# Reworking a nanobody interface on FlaF

The surface covered by this nanobody is a mostly helical face of the flagellar biosynthesis regulator FlaF. Two helices, joined by a short loop rich in charge, present a patch of nonpolar side chains bordered by acidic, basic and polar ones. The nanobody lay across this face with its three CDR loops and part of its framework.

Target sequence: MSEALLSAQASTPVQPGASAPRPAGVNAYARRRSAKQQEAEVFARATRSLREAMGTDPAPMAVARAVADNRRLWDAVNIAVMDPTNQLPRELRAQIASIARAVLRECGEEKPDLSFIADMNEQVAGGLWS

Starting nanobody: EVQLVESGGGLVQPGGSLRLSCTTSTSLSNVELMGWYRQAPGKQRELVASITRRGRTDYADSMKGRFTISRDNARNTVFLEMNNLTTEDTAVYYCNALVLLAGRPASDYWGQGTQVTVSS

Folding the sequences together gives this model.
Amino acid sequence: MSEALLSAQASTPVQPGASAPRPAGVNAYARRRSAKQQEAEVFARATRSLREAMGTDPAPMAVARAVADNRRLWDAVNIAVMDPTNQLPRELRAQIASIARAVLRECGEEKPDLSFIADMNEQVAGGLWS
Amino acid sequence: EVQLVESGGGLVQPGGSLRLSCTTSTSLSNVELMGWYRQAPGKQRELVASITRRGRTDYADSMKGRFTISRDNARNTVFLEMNNLTTEDTAVYYCNALVLLAGRPASDYWGQGTQVTVSS
């Protein structure tokens, strides 16, 4: 997963301007091992938000929050795989982009399929490309 | 193992139409996402259209309005209707399926591809 994705999920409103906050470039193999744990945590948080919104009698703000969190996550994923310097195989990048587009479209529906989005999150966290 | 069989490619004149089919060896209820991709000579493989298990569709911007993806659950088949074809649509078209079995990460499968050639 690219640096842009990690930045989008780890970002705060206040980012230190003095630091190059993340290593430049994509060293996919080395970063996959280290970044795999970070990616799993990001997807787990996004998935947990969905599960809370799928419970009995969810608060309306919980649904809106879960959809927004997942839209932000998958926007970052889509940007990362569309970057031509991404070191993932071309077929995998195309597949991840297709998943991202499907999730983002679902996030825009009046009644989003939250379980579909959670399934896609779990697929990525489970190592579709590992 | 899931198998995907593509068909319906061929030679067509500009302005013509084709319908591609992708038949799966598993029930479409097990398929989270089906996609059609294409790859022209010397170009990267690109998404053409996708359809989710609930039938929600998505299209690459350049295909909007000309291509339609649909599915027939009874025949375990996903279709790509391609209309108003131009020579720029000449490519090998591949289908891809993300198949989810309960409690496991999804597994992806690709077909072997079907050639579409648009030539006068």
């Amino acid at each position: 997963m690219s640096e842009a994705l990690l930045s989008a999920q780890a970002s705060t409103p206040v980012q230190p301007g003095a630091s190059a906050p993340r290593p430049a470039g994509v060293n996919a193999y080395a970063r996959r091992r280290s970044a795999k744990q970070q990616e799993a945590e990001v997807f787990a948080r996004a998935t947990r938000s969905l599960r809370e919104a799928m419970g009995t009698d969810p608060a309306p703000m919980a649904v809106a929050r879960a959809v927004a969190d997942n839209r932000r996550l998958w926007d970052a994923v889509n940007i990362a795989v569309m970057d031509p310097t991404n070191q993932l195989p071309r077929e995998l990048r195309a597949q991840i982009a297709s998943i991202a587009r499907a999730v983002l479209r679902e996030c825009g529906e009046e009644k989003p399929d939250l379980s579909f989005i959670a399934d896609m999150n779990e697929q990525v966290a489970g190592g579709l490309w590992s | 193992e899931v198998q995907l069989v593509e068909s319906g490619g061929g030679l067509v004149q500009p302005g013509g139409s084709l319908r591609l089919s992708c038949t799966t060896s598993t029930s479409l209820s097990n398929v989270e996402l089906m996609g059609w991709y294409r790859q022209a000579p010397g170009k990267q493989r690109e998404l053409v259209a996708s359809i989710t298990r609930r039938g929600r569709t998505d299209y690459a911007d350049s295909m909007k309005g000309r291509f339609t993806i649909s599915r027939d659950n009874a025949r375990n088949t996903v279709f790509l209707e391609m209309n108003n074809l131009t020579t720029e649509d000449t490519a090998v078209y591949y289908c891809n399926a993300l198949v989810l079995l309960a409690g496991r990460p999804a597994s992806d499968y690709w077909g072997q591809g079907t050639q579409v050639t648009v030539s006068s």

Residues are numbered sequentially along each chain, without an antibody numbering scheme. All structures and effects on binding were computed from a prediction model's assessment of the interface, and none was measured. Each design was built on and compared with the reference, meaning the best design up to that point, beginning with the starting nanobody.

## 1. Aspartate 108 to tryptophan

Changing aspartate 108 to tryptophan in CDR3 improved predicted binding. The aspartate had rested against the target's Gln95, whereas the tryptophan reached both Gln95 and Ile99. Nearby, the binder's Arg45 gained a salt bridge to the target's Glu91, and framework Trp110 settled against Glu91 and Gln95. A broad ring probably suited the nonpolar Ile99 better than a short, charged side chain did. This design became the reference.

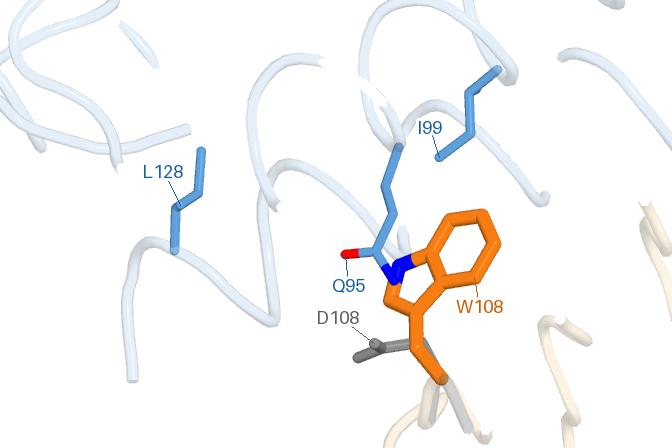
Aspartate 108 to tryptophan near the target's Gln95, Ile99 and Leu128, with the old side chain in gray, the new one in orange and target residues in blue. The close-ups each come from a single predicted structure, whose polar contacts are dashed; the discussion ignores those that don't recur across predictions.

## 2. Leucine 33 to tryptophan

With leucine 33 changed to tryptophan in CDR1, predicted binding was essentially unchanged. The tryptophan kept the leucine's contacts with the target's Ser98 and Ile99 and extended to Phe116. Elsewhere, contacts both formed and lapsed, with the binder's Trp110 leaving Glu91, for example. The extra reach may have been offset by such adjustments, and Leu33 was retained.

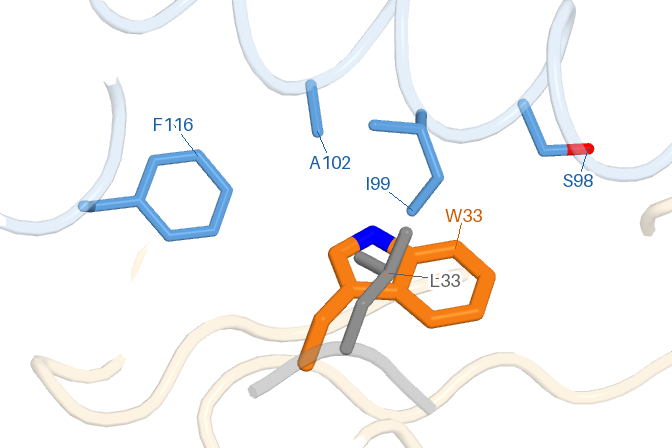
Leucine 33 to tryptophan, with the target's Ser98, Ile99, Ala102 and Phe116.

## 3. Arginine 54 to serine

Substituting arginine 54 to serine in CDR2 made no appreciable difference to predicted binding. The arginine had formed a salt bridge with Asp113 in the target's loop, while the serine only grazed Glu106. That bridge apparently contributed little, as can happen when water competes for both charges. The reference kept Arg54.

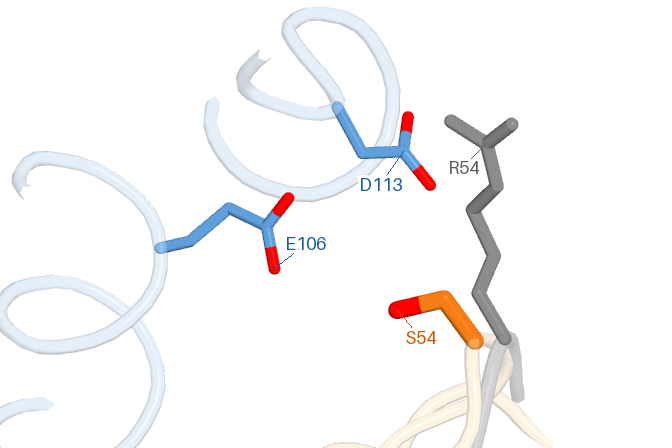
Arginine 54 to serine, with the target's Glu106 and Asp113.

## 4. Arginine 56 to histidine, aspartate 58 to alanine and tyrosine 59 to tryptophan

Three CDR2 substitutions, arginine 56 to histidine, aspartate 58 to alanine and tyrosine 59 to tryptophan, together greatly reduced predicted binding. In the reference, Arg56 paired with the target's Glu106 and Glu109, Asp58 paired with Arg101, and the backbone of Tyr59 hydrogen-bonded to Arg101. The new binder could not be placed reliably, so its contacts were unknown. Losing complementary charges was a plausible cause, but no single substitution could be blamed, and all were discarded.

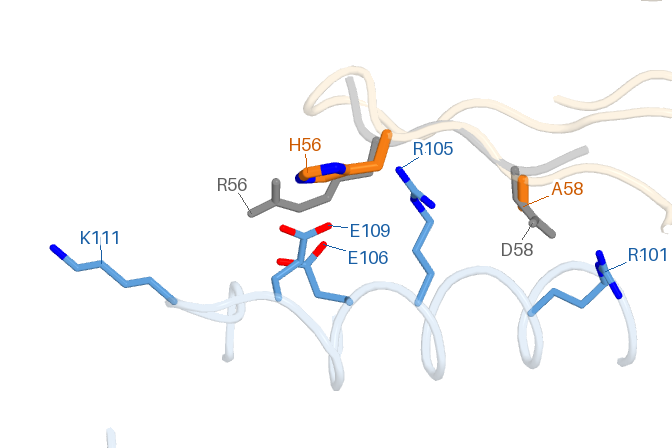
Arginine 56 to histidine and aspartate 58 to alanine, with the target's Arg101, Arg105, Glu106, Glu109 and Lys111.

## 5. Leucine 33 to tyrosine

Predicted binding stayed about level when leucine 33 was changed to tyrosine. The tyrosine hydrogen-bonded to the target's Ser98 and touched Ala102, but gave up the leucine's contact with Ile99. Taken with the tryptophan result, this suggested that the position tolerated larger rings without benefiting from them. Leucine stayed.

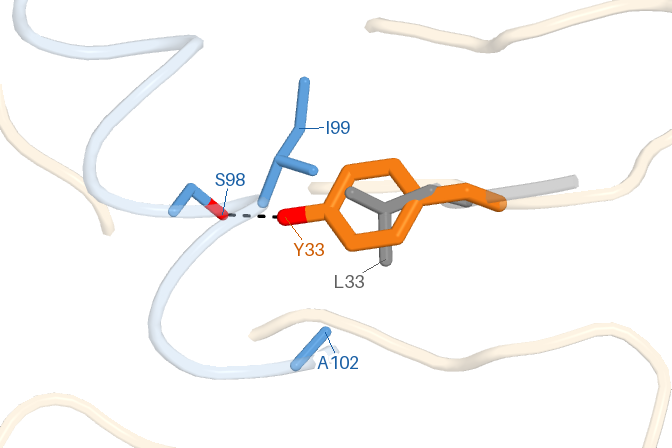
Leucine 33 to tyrosine, with the target's Ser98, Ile99 and Ala102.

## 6. Serine 107 to valine

The CDR3 substitution of serine 107 to valine improved predicted binding. Neither side chain made a lasting contact with FlaF, and the binder's Tyr37 lost its contact with Ala94, so the contacts did not explain the gain. Valine favors an extended backbone and might have steadied the loop beside Trp108, though this was conjecture. Val107 was carried forward.

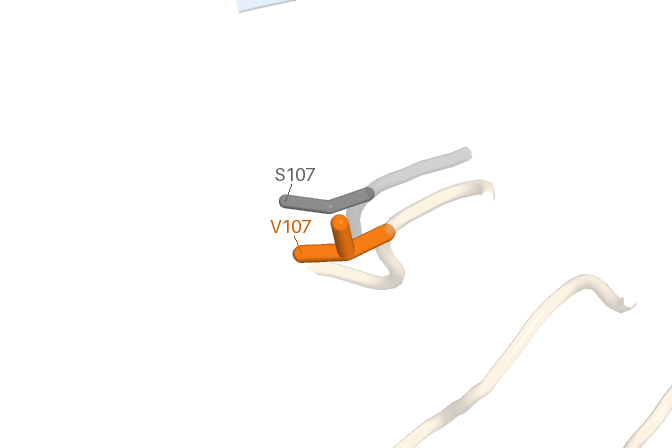
Serine 107 to valine, with no target residue near enough to be drawn.

## 7. Arginine 56 to tyrosine

Changing arginine 56 to tyrosine reduced predicted binding. Salt bridges to the target's Glu106 and Glu109 gave way to a ring lying against Arg105. The binder's Arg53 also lost its hydrogen bond to Ser115, and the backbone of its Thr57 lost one to Arg105. In this version of CDR2, the ring seemed not to compensate for the lost polar interactions, and the substitution was set aside.

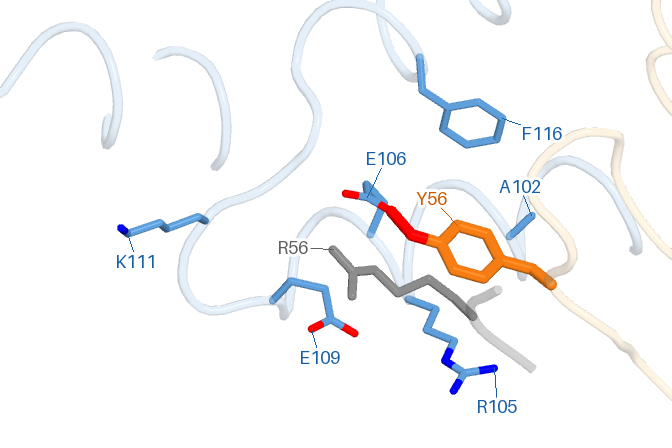
Arginine 56 to tyrosine, with the target's Ala102, Arg105, Glu106, Glu109, Lys111 and Phe116.

## 8. Glutamate 32 to tyrosine

Predicted binding improved greatly on changing glutamate 32 to tyrosine in CDR1. The glutamate had touched the target's Met120 but held a negative charge close to Asp119. The tyrosine lay against Phe116, Asp119 and Met120 and made a hydrogen bond to Asp119. It probably helped by removing the repulsion, covering nonpolar surface and giving the carboxylate a partner. This design became the new reference.

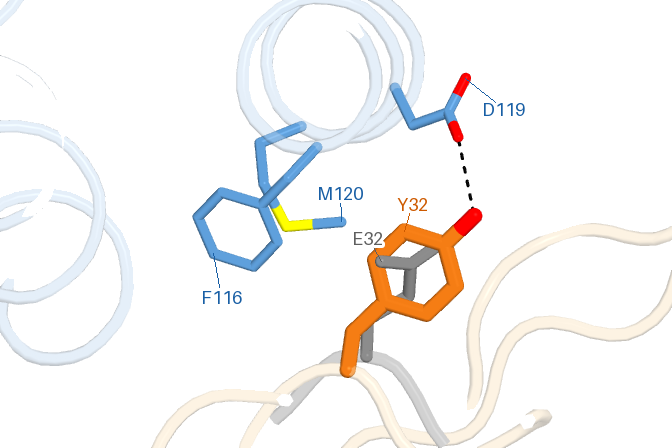
Glutamate 32 to tyrosine, with the target's Phe116, Asp119 and Met120.

## 9. Tyrosine 32 to isoleucine, arginine 54 to serine and proline 105 to glycine

Combining tyrosine 32 to isoleucine, arginine 54 to serine and proline 105 to glycine sharply reduced predicted binding. No dependable arrangement of the complex emerged. In the reference, Tyr32 had covered the patch around the target's Phe116, Arg54 had bonded to Asp113 and the backbone of Lys111, and Pro105 in CDR3 had just brushed Gln123. Since Ser54 had been tolerated earlier, losing the tyrosine's ring and hydroxyl was a reasonable suspect, but this design could not isolate it. None of the substitutions was kept.

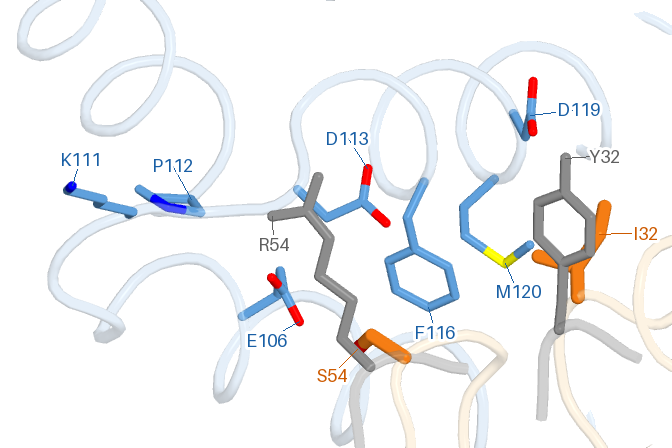
Tyrosine 32 to isoleucine and arginine 54 to serine, with the target's Glu106, Lys111, Pro112, Asp113, Phe116, Asp119 and Met120.

## 10. Arginine 53 to phenylalanine

Changing arginine 53 to phenylalanine in CDR2 caused a large reduction in predicted binding. Both side chains contacted the target's Phe116, but only arginine formed a salt bridge with Asp113 and a hydrogen bond with Ser115. The neighboring Arg54 of the binder also lost its bond to the backbone of Lys111. With the rest of the reference as it stood, these polar links appeared to matter, and Arg53 remained.

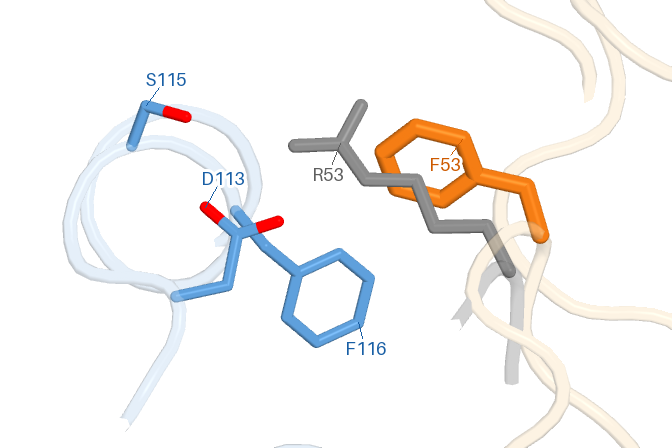
Arginine 53 to phenylalanine, with the target's Asp113, Ser115 and Phe116.

## 11. Tyrosine 32 to arginine

When tyrosine 32 was changed to arginine, predicted binding was greatly reduced. The arginine formed a salt bridge with the target's Asp119 and still touched Met120, but no longer contacted Phe116. Matching the nearby charge was thus not enough, which suggested that much of the tyrosine's value lay in its ring. Tyr32 was retained.

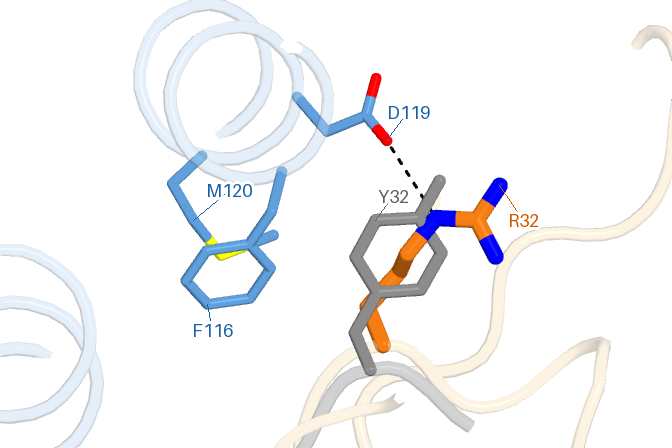
Tyrosine 32 to arginine, with the target's Phe116, Asp119 and Met120.

## 12. Arginine 53 to phenylalanine, arginine 56 to tyrosine and proline 105 to glycine

Made together, arginine 53 to phenylalanine, arginine 56 to tyrosine and proline 105 to glycine improved predicted binding. Phe53 rested on the target's Phe116, while Tyr56 lay along Arg105 and hydrogen-bonded to Glu109. The salt bridges of both arginines were gone, and the binder's Gly105 lacked even the proline's faint contact with Gln123. In the framework, Arg45 and Glu46 gained salt bridges to the target's Glu91 and Arg90, respectively.

Each aromatic substitution had reduced predicted binding alone, although Tyr56 had been tried before Tyr32 was present. The combination may have let the binder settle slightly differently, perhaps helped by a more flexible CDR3, but no one substitution could be credited. All three entered the reference.

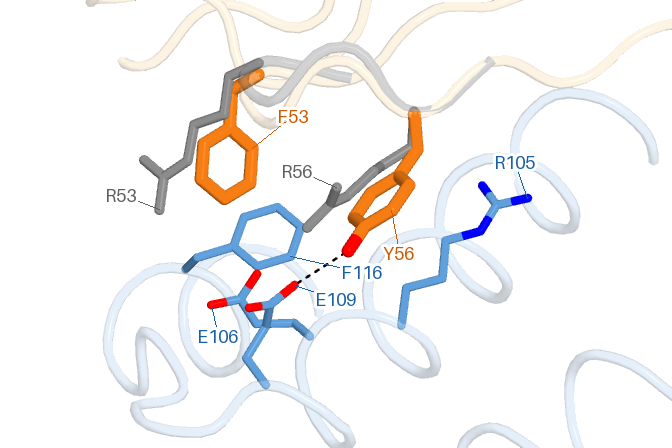
Arginine 56 to tyrosine and arginine 53 to phenylalanine, with the old binder overlaid on the new pose beside the target's Arg105, Glu106, Glu109 and Phe116.

## 13. Phenylalanine 53 to asparagine

Substituting phenylalanine 53 to asparagine greatly reduced predicted binding. The small, polar side chain lost the contact with the target's Phe116 and found no stable replacement. With the arginine's polar links absent, this position seemed to depend on contact between the two rings. The reference kept Phe53.

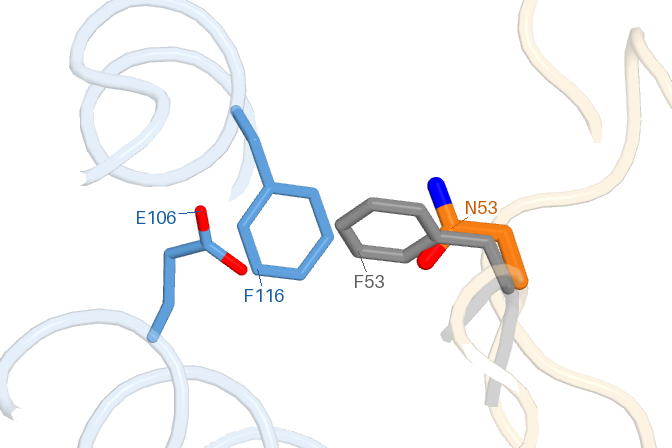
Phenylalanine 53 to asparagine, with the target's Glu106 and Phe116.

## 14. Phenylalanine 53 to leucine

Predicted binding was also reduced by changing phenylalanine 53 to leucine, though less severely. Leucine likewise failed to hold a contact with the target's Phe116, and a new salt bridge from the binder's Arg54 to Glu109 did not make up the difference. Nonpolar character alone appeared insufficient without the reach and flat face of the ring. Phe53 again stayed.

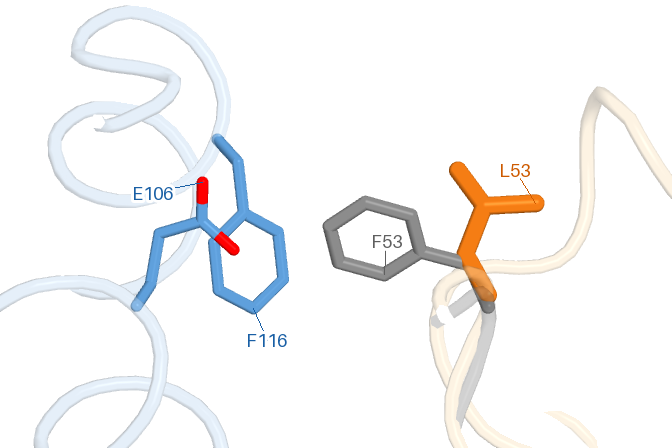
Phenylalanine 53 to leucine, with the target's Glu106 and Phe116.

## 15. Phenylalanine 53 to serine, tyrosine 56 to arginine and tryptophan 108 to aspartate

The combination of phenylalanine 53 to serine, tyrosine 56 to arginine and tryptophan 108 to aspartate reduced predicted binding by a wide margin. The binder adopted a different pose, in which Ser53 had no persistent partner. Arg56 paired with the target's Glu109 but sat near the like charge of Arg105, and Asp108 left Gln95 and Ile99 to bond with Ser98 and Arg101. The new polar contacts apparently could not replace the aromatic ones, although the individual effects were inseparable. The design was not adopted.

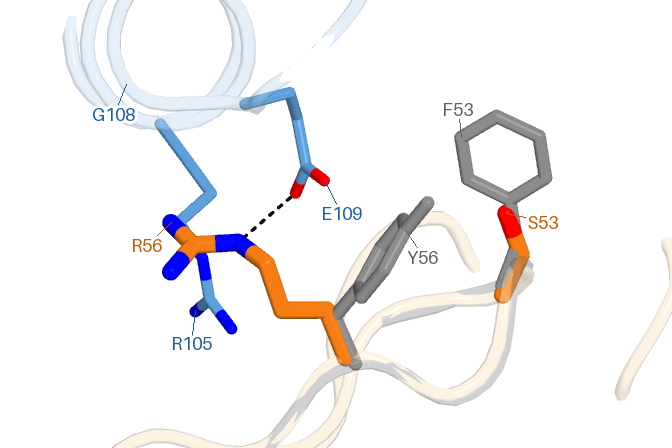
Tyrosine 56 to arginine and phenylalanine 53 to serine, with the old binder overlaid on the new pose beside the target's Arg105, Gly108 and Glu109.

## What FlaF wants from a binder

Design 12 was the best overall, with a confidently modelled interface and greatly improved predicted binding relative to the start. It carried Tyr32, Phe53, Tyr56, Gly105, Val107 and Trp108.

Final nanobody: EVQLVESGGGLVQPGGSLRLSCTTSTSLSNVYLMGWYRQAPGKQRELVASITFRGYTDYADSMKGRFTISRDNARNTVFLEMNNLTTEDTAVYYCNALVLLAGRGAVWYWGQGTQVTVSS

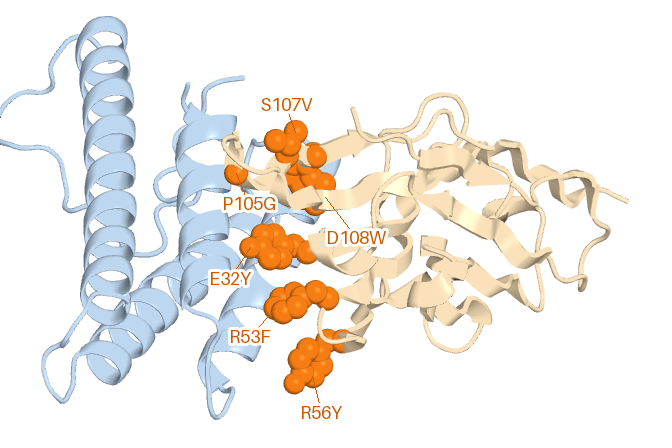
The final complex, with FlaF in pale blue, the binder in pale orange and side chains that differ from the start as orange spheres.

The predictions favored aromatic side chains over the target's nonpolar patch. At binder position 32, tyrosine covered Phe116 and Met120 while bonding to Asp119, and at position 108, tryptophan spanned Gln95 and Ile99. Phenylalanine at 53, against Phe116, and tyrosine at 56, between Arg105 and Glu109, were favored as a set with Gly105. Valine was preferred to serine at 107 for reasons the contacts left open, and leucine sufficed at 33.

Complementary charges bordered this core, with the binder's Asp58 facing Arg101 and Arg105, its Arg54 facing Glu106, and its Arg45 and Glu46 facing Glu91 and Arg90. Of these, only Arg54 was substituted alone, and it proved dispensable in an early reference.

The predictions argued against a charge of either sign at binder position 32, aspartate at 108, smaller side chains in place of Phe53, and exchanging Arg53 or Arg56 for a ring in isolation.